# Shaping a minibinder for a bacterial phosphatase-domain protein

The target is a tyrosine-specific protein phosphatase domain-containing protein from Actinomycetota, possibly just one domain of it.

Target sequence: MNKVKDSVMVSDPASWWRRLCRVTDQLHLCGDLPQSFWGARRNLKGWVDDGITHIVDVRGEYSDEDLVKKLQPQVVYAFHGTHDNGGPQKNSWFNEAVDSVVAAIRADPRNQVVVHCHMGVNRAPSLAFAAMLELGFNITDALTAIRSSRPIARILYADSAVRWYGNRHGWSEQKIAEACREAKNWHKQNPVDAGWVISRIRKEERVNACK

The site is mostly helical, mixing the target's aromatic F37 and W38, aliphatic L67 and L71, and positively charged R41, R42 and K70, with K211 on a loop.

The starting minibinder, 71 residues long: SKEKKKELLEEAIRFAKRHGFSESQIEELEKLKKKDVSLEELIEMLEEFIDIFGKSEEEKKKFKKLLKKYQ

Computed backbone of the complex, before any changes:
């Protein structure tokens, strides 16, 4: 017998913050590089050693473009910043950011894309979800793959992604509404205590400020 | 050796102070005192540091000449 609601608390959320999580053969999720120079250098080198070739950064508050260009000039960096304010994400942002991810994946089967925001909880997982829809995943498979690989991923903007995808592909409003209900039902059956996750990462961030 | 790493890092920090590097850049160099890295890795890290934060090619060249004393 499978229980729909096992646990809403991830046992060690801060350990997932900057862990590089493989979602598909070519798509990865992570929190951001550390803000200290030596930390960013070390973690970026780790991404490259793990095969990352493309970085898609969706933080509205900060960009590592110059740092990446100087430390690992072979890595393609795309900046598509947005804010994590809880409201709907704009279609124009999805258009540009999804095209960056999908183009990189389709250009070469050896390309390895990491999508990241600050904590890797909402913005980056929601973009990864939108990109997976564009790549042909159905809603439930995409959400499940993200959550299975990265248990802290709340994927807050999944409704915005579904609406964007349906609008891009000419869906009726009824079809969009049905798809949004599917994503909402998945979230009800697969809850994550995002407040707890975020608070634990912020606590770790304060500890690391001395490093 | 541990003695050479200390000497190199102290010279690098003095260089950064003389050449007007920012407080945050000097703080990043100070953090290297606590890192358990080889002399060779320290030299590589300092080379990358000056390539990114050096203000001119002359300054970068002087700093790299300092690093060569420890190679």
């Amino acid at each position: 017998m499978n229980k729909v609601k096992d646990s809403v608390m991830v046992s060690d959320p801060a350990s997932w913050w900057r862990r590089l999580c493989r979602v598909t053969d070519q798509l990865h999720l992570c929190g951001d590089l550390p803000q200290s120079f030596w930390g960013a250098r070390r973690n970026l080198k780790g991404w490259v050693d793990d095969g990352i070739t493309h970085i898609v950064d969706v933080r509205g508050e900060y960009s590592d473009e110059d740092l990446v260009k100087k430390l690992q000039p072979q890595v393609v960096y795309a900046f598509h910043g947005t804010h994590d304010n809880g409201g709907p994400q704009k279609n124009s942002w999805f258009n540009e950011a999804v095209d960056s991810v999908v183009a990189a994946i389709r250009a070469d089967p050896r390309n390895q894309v990491v999508v990241h925001c600050h904590m890797g909880v909402n913005r980056a997982p929601s973009l990864a979800f939108a990109a997976m829809l564009e790549l042909g995943f159905n809603i439930t498979d995409a959400l499940t793959a993200i959550r299975s690989s990265r248990p802290i991923a709340r994927i807050l903007y999944a409704d915005s992604a579904v609406r964007w995808y349906g609008n891009r592909h000419g869906w009726s409003e009824q079809k969009i509404a049905e798809a949004c209900r599917e994503a909402k039902n998945w979230h009800k059956q697969n809850p994550v205590d995002a407040g707890w996750v975020i608070s634990r990462i912020r606590k770790e961030e304060r500890v690391n400020a001395c490093k | 050796s541990k003695e050479k790493k200390k000497e190199l890092l102290e010279e690098a920090i003095r260089f950064a102070k003389r050449h007007g590097f920012s407080e945050s850049q000097i703080e990043e160099l100070e953090k290297l005192k606590k890192k358990d890295v080889s002399l060779e890795e320290l030299i590589e890290m300092l080379e990358e540091f000056i390539d990114i934060f050096g203000k001119s090619e002359e300054e970068k060249k002087k700093f790299k000449k300092l690093l060569k004393k420890y190679q």

Every structure and outcome here is a computational prediction, with no assay behind it. Each mutant is made from the current lead, the best design so far. Residues belong to the binder unless marked as the target's.

## K to M at position 35, M to L at position 45

K35 sits in a loop and M45 in helix 3. The starting design cannot be placed reliably on the target, so neither has known partners. Do these swaps help or hurt?

Prediction: Neither, and the starting design stays the current lead. L45 rests against target W38 and R41, while M35 finds no lasting partner. The contacts don't explain why nothing is gained.

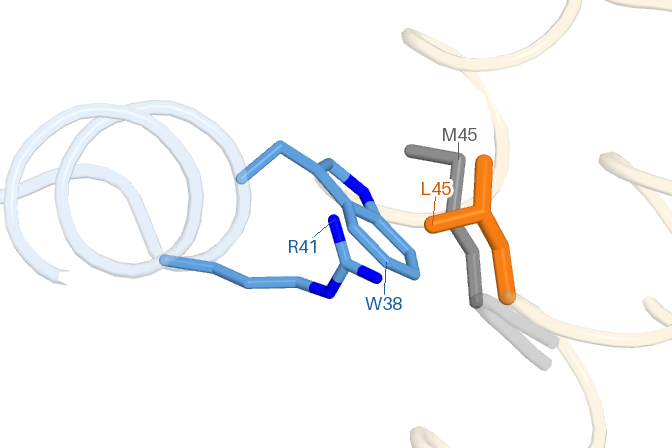
M to L at position 45 beside target W38 and R41, with the old side chain gray, the new one orange and target residues blue. In every panel, a dashed line is a polar contact in that particular model; only those that persist from model to model count as bonds in the text.

## E to Q at position 28, E to Y at position 41, I to Q at position 52

E28 lies in helix 2, and E41 and I52 in helix 3, all without established contacts. Would ordering this mutant give us a better binder?

Prediction: No, a worse one. It settles nowhere convincingly, so no structural reason can be given.

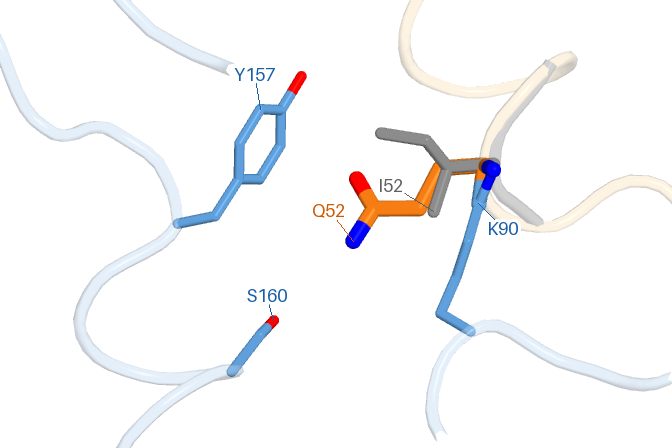
I to Q at position 52 near target K90, Y157 and S160, with the old binder overlaid on the mutant's pose.

## L to F at position 32

An aromatic ring replaces a helix 2 leucine whose partners are unknown. How does this alter the interaction?

Prediction: The interaction is diminished. The binder's placement is still uncertain, leaving the cause open.

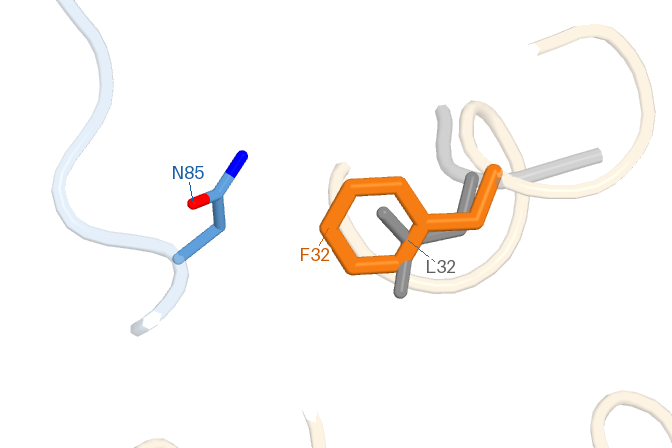
L to F at position 32 near target N85, with the old binder overlaid on the mutant's pose.

## K to M at position 31, E to A at position 41

K31 in helix 2 and E41 in helix 3, neither with a defined partner, both lose their charges. Will the binder engage the target more strongly?

Prediction: No, about as strongly. No dependable arrangement emerges, and we keep the starting design.

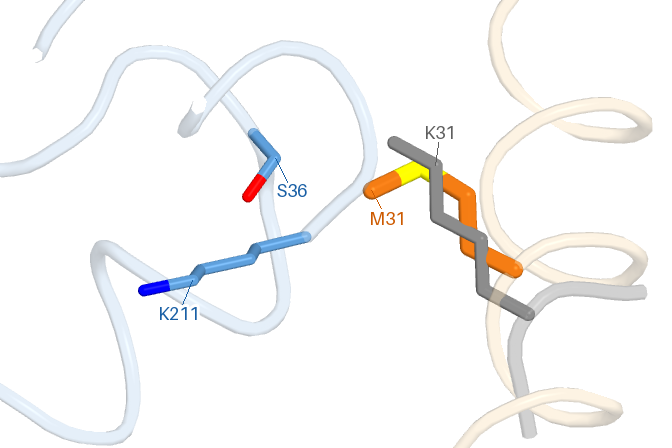
K to M at position 31, with target S36 and K211.

## D to N at position 51, I to V at position 52

Of these helix 3 neighbours, still without known contacts, one loses a charge and the other a carbon. What outcome should we expect?

Prediction: Likely much improved, and this mutant becomes the current lead. V52 nestles among target F37, K70 and L71, and its backbone hydrogen-bonds to that lysine, which N51 only grazes. Valine may fit this hydrophobic patch better than isoleucine, but either swap could be responsible.

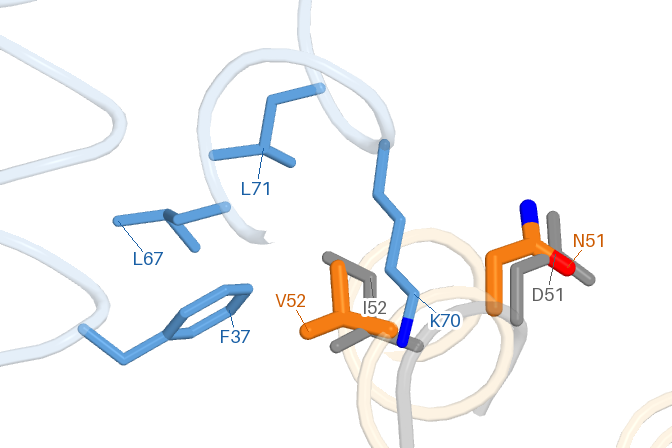
I to V at position 52 and D to N at position 51, with target F37, L67, K70 and L71.

## E to D at position 48

E48 in helix 3 lies against target R41 and forms a salt bridge with it. Does shortening it by one carbon help or hurt?

Prediction: It helps greatly, and the swap is carried forward. D48 keeps both interactions and also meets target L71. Elsewhere, M45 gains contact with target R41, while K31 loses a hydrogen bond to the backbone of target K211. The shorter acid probably lets the helix sit closer while preserving the charge pair.

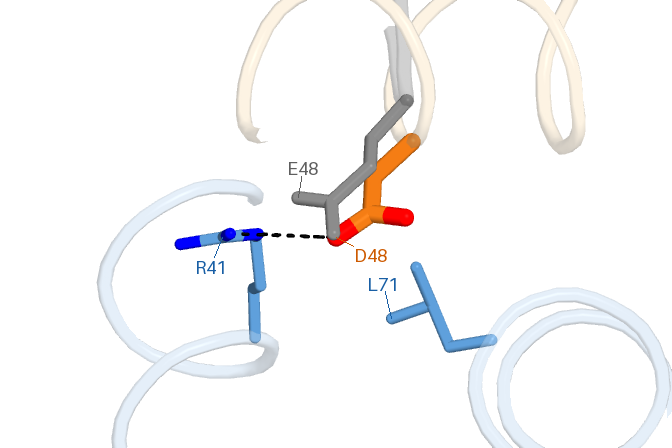
E to D at position 48, with target R41 and L71.

## L to I at position 29, K to V at position 35, V to D at position 52

L29 in helix 2 brushes target W38, and K35 sits near the like-charged target R42. V52 touches target F37, L67 and L71. Would ordering this mutant give us a better binder?

Prediction: No, a far worse one, with no reliable placement. Forcing a charge into the hydrophobic patch is a plausible cause, though the other swaps may contribute.

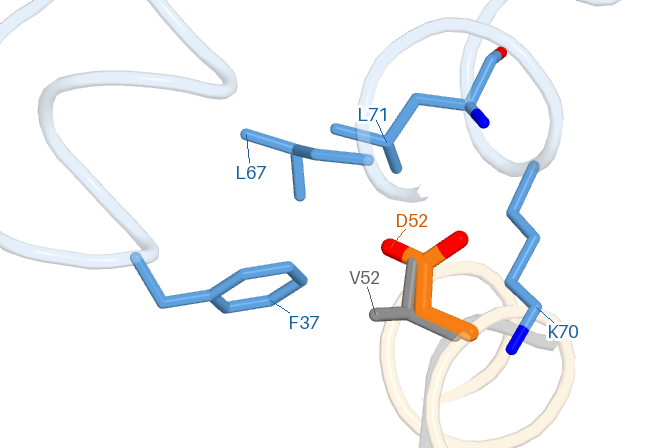
V to D at position 52, overlaid on the earlier pose, with target F37, L67, K70 and L71.

## E to V at position 28, V to Q at position 52

E28 leans on target F37 and W38, and V52 occupies the hydrophobic patch. How do these swaps alter the interaction?

Prediction: It is greatly diminished. V28 preserves the old contacts. Q52 gains a hydrogen bond to target D66 but loses target L71, and F49 parts from target F37. The new polar bond may be poor compensation for the lost packing.

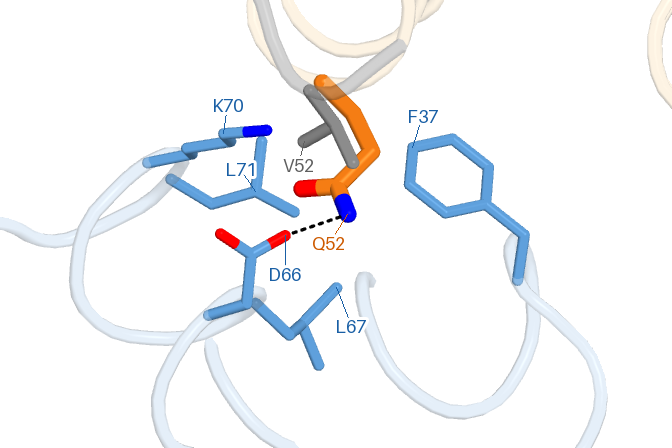
V to Q at position 52, with target F37, D66, L67, K70 and L71.

## D to G at position 48, F to M at position 53

D48 pairs with target R41, while F53, also in helix 3, touches target F37. Will this mutant engage more strongly?

Prediction: No, far less strongly, and its position on the target becomes uncertain. Glycine cannot form the salt bridge and tends to loosen helices, so it is the likelier culprit, though neither swap is tested alone.

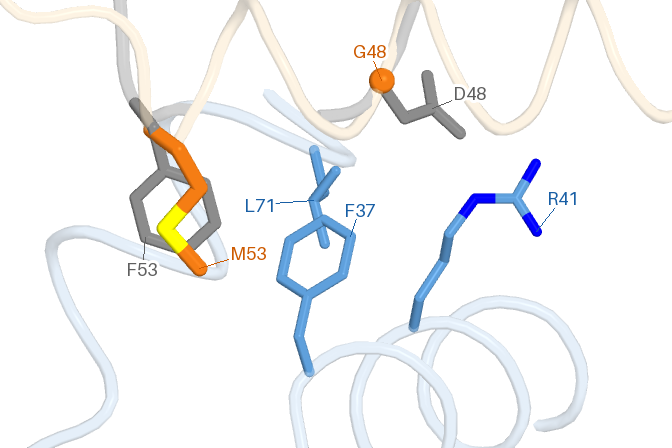
D to G at position 48 and F to M at position 53, with target F37, R41 and L71.

## L to I at position 29, E to W at position 44, F to M at position 53

L29 skims target W38, E44 in helix 3 just reaches target R41, and F53 meets target F37. What should we expect relative to the current lead?

Prediction: Likely severely impaired. M53 keeps its partner, but I29 and W44 hold none. E28 loses its hold on target W38, and M45 trades contact with target R41 for a backbone hydrogen bond to target W38. Together, the swaps seem to unsettle neighbouring contacts.

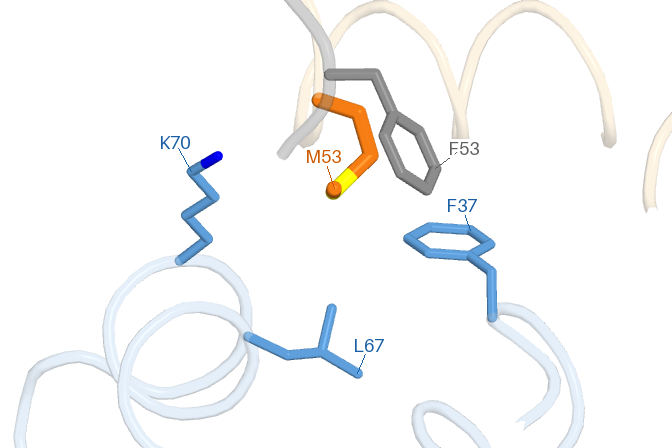
F to M at position 53, with target F37, L67 and K70.

## L to I at position 9, E to N at position 28, K to E at position 61

L9 in helix 1 and K61 in helix 4 have no consistent target partners. E28 touches target F37 and W38, hydrogen-bonding to the latter through its backbone. Do these swaps help or hurt?

Prediction: They help, and all three enter the current lead. N28 keeps both interactions with target W38 but leaves target F37, while I9 and E61 stay off the interface. These contacts don't explain the gain.

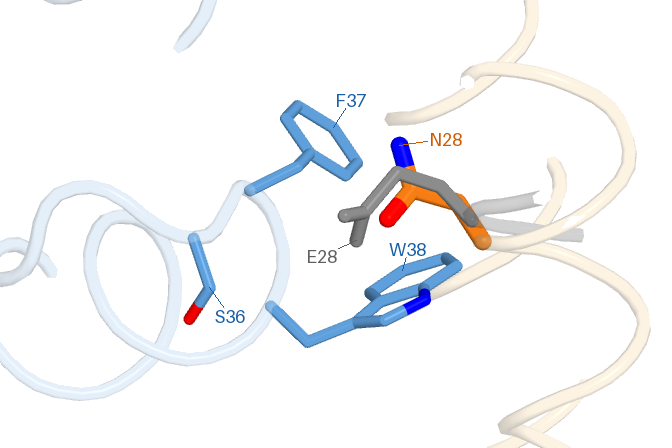
E to N at position 28, with target S36, F37 and W38.

## F to H at position 49

F49 in helix 3 presses against target F37 and W38. Would ordering the histidine version give us a better binder?

Prediction: No, an equivalent one, so F49 stays. H49 reaches the same partners, suggesting that a more polar ring can do the job.

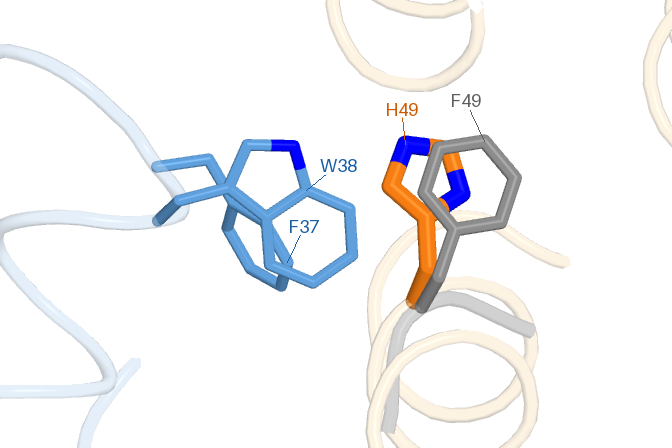
F to H at position 49, with target F37 and W38.

## L to I at position 32, E to Y at position 41, D to I at position 48

L32 rests on target W38, and the binder's E41 and D48 each form a salt bridge with target R41. How does replacing them alter the interaction?

Prediction: It is sharply diminished, and no trustworthy complex remains. Depriving the arginine of both acidic partners is a likely reason, although the swap at position 32 may also matter.

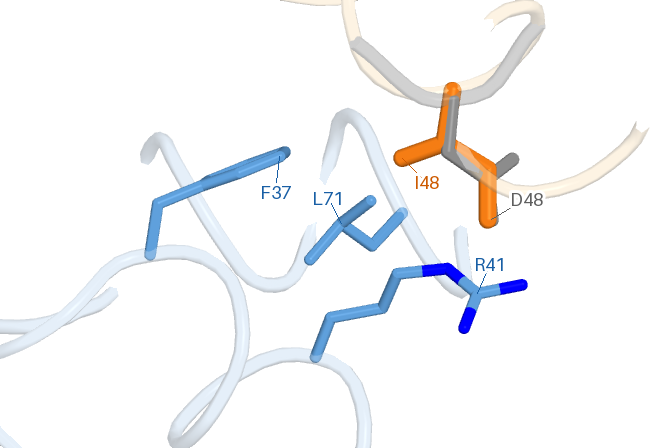
D to I at position 48, overlaid on the earlier pose, with target F37, R41 and L71.

## V to A at position 52

V52 spans target F37, L67 and L71. Will a smaller side chain let the binder engage more strongly?

Prediction: No, less strongly. A52 touches target F37 and makes a backbone hydrogen bond to target K70, but loses both leucines. A lone methyl group appears too small to cover the patch.

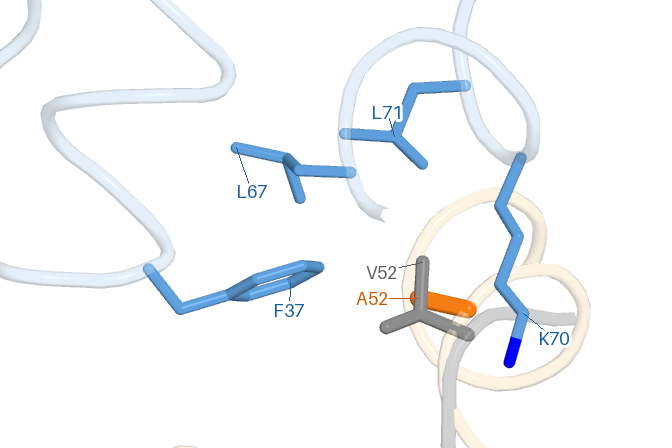
V to A at position 52, with target F37, L67, K70 and L71.

## D to E at position 48, N to D at position 51

D48 contacts target R41 and L71, and N51 lightly touches target K70. What should we expect from restoring both starting residues?

Prediction: Likely much impaired. E48 keeps the salt bridge but loses target L71, and D51 has no stable partner. The binder shifts: N28 exchanges its hydrogen bond to target W38 for contacts with target S36 and F37, K35 leaves target W38, and M45 leaves target R41. This fits the idea that the acid's length matters, though D51 may share the blame.

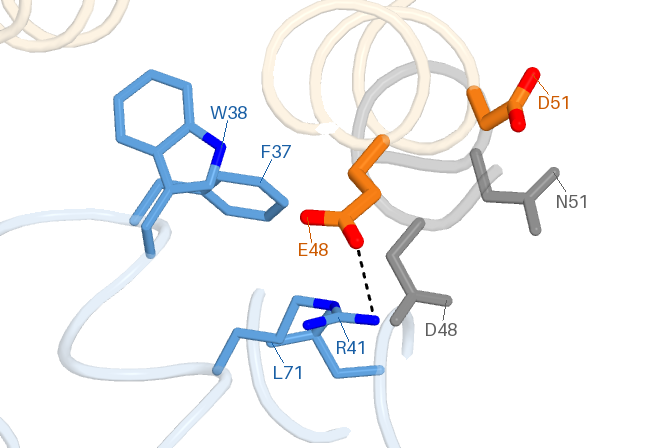
D to E at position 48 and N to D at position 51, with target F37, W38, R41 and L71.

## N to Y at position 28, D to E at position 48

N28 sits against target W38, and D48 pairs with target R41. Does enlarging both help or hurt?

Prediction: It hurts badly, and the binder has no clear resting place. Glutamate again accompanies a loss, but the bulky tyrosine's share cannot be separated.

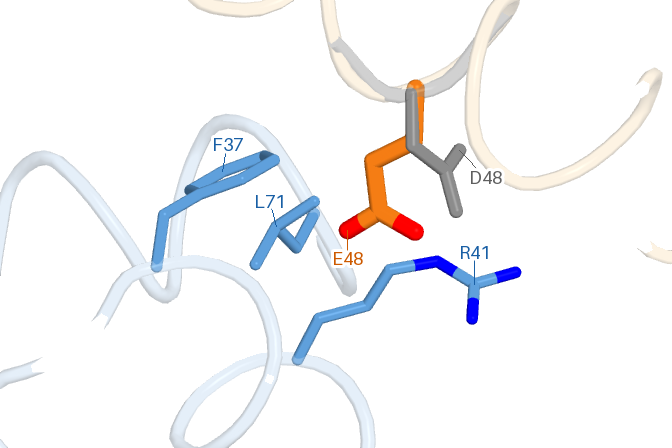
D to E at position 48, overlaid on the earlier pose, with target F37, R41 and L71.

## F to W at position 49

F49 lies against target F37 and W38. Would ordering a larger ring here give us a better binder?

Prediction: No, an equivalent one, and the current lead stands. W49 keeps the same partners, so the extra surface apparently adds little.

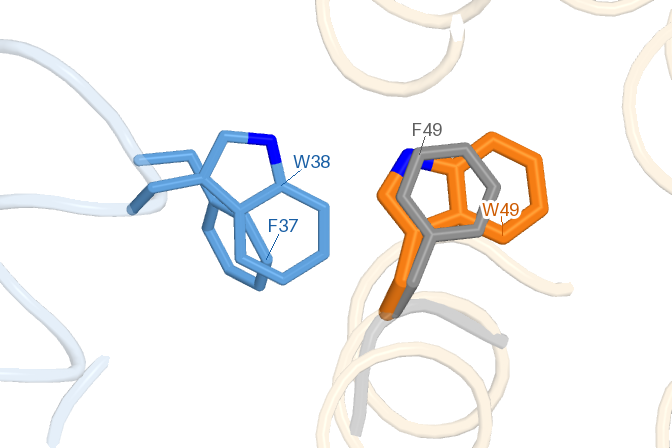
F to W at position 49, with target F37 and W38.

## What this target wants from a binder

The best design overall carries I9, N28, D48, N51, V52 and E61. It is predicted to bind far better than the start, through a confidently modelled interface.

Final sequence: SKEKKKELIEEAIRFAKRHGFSESQIENLEKLKKKDVSLEELIEMLEDFINVFGKSEEEKEKFKKLLKKYQ

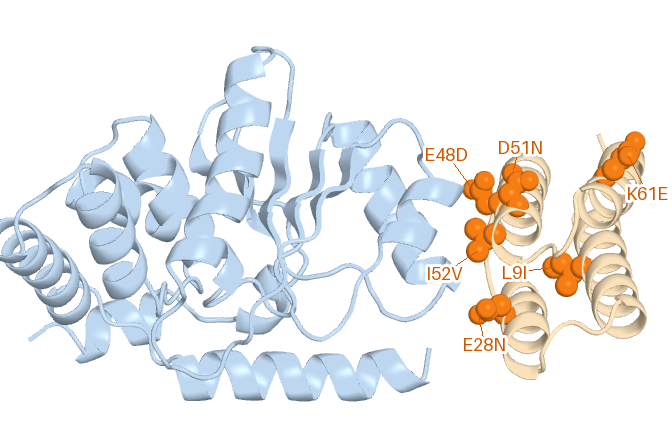
The final complex, with the target pale blue, the binder pale orange and side chains that differ from the start as orange spheres.

The predictions favor an interface built mainly on binder helix 3. Position 48 does best with a short acid: aspartate pairs with target R41, helped by binder E41, and also touches target L71. Position 52 suits a compact hydrophobic side chain, with valine covering target F37, L67 and L71.

Around these, N28, L32, K35 and M45 surround target W38, F53 meets target F37, and F49 touches both rings. Position 49 is tolerant, with phenylalanine, histidine and tryptophan faring alike.

The predictions argue against lengthening D48 to glutamate or shrinking V52 to alanine. Less directly, since the evidence comes from combined swaps, they discourage removing the acids around target R41 or putting a polar or charged side chain at position 52.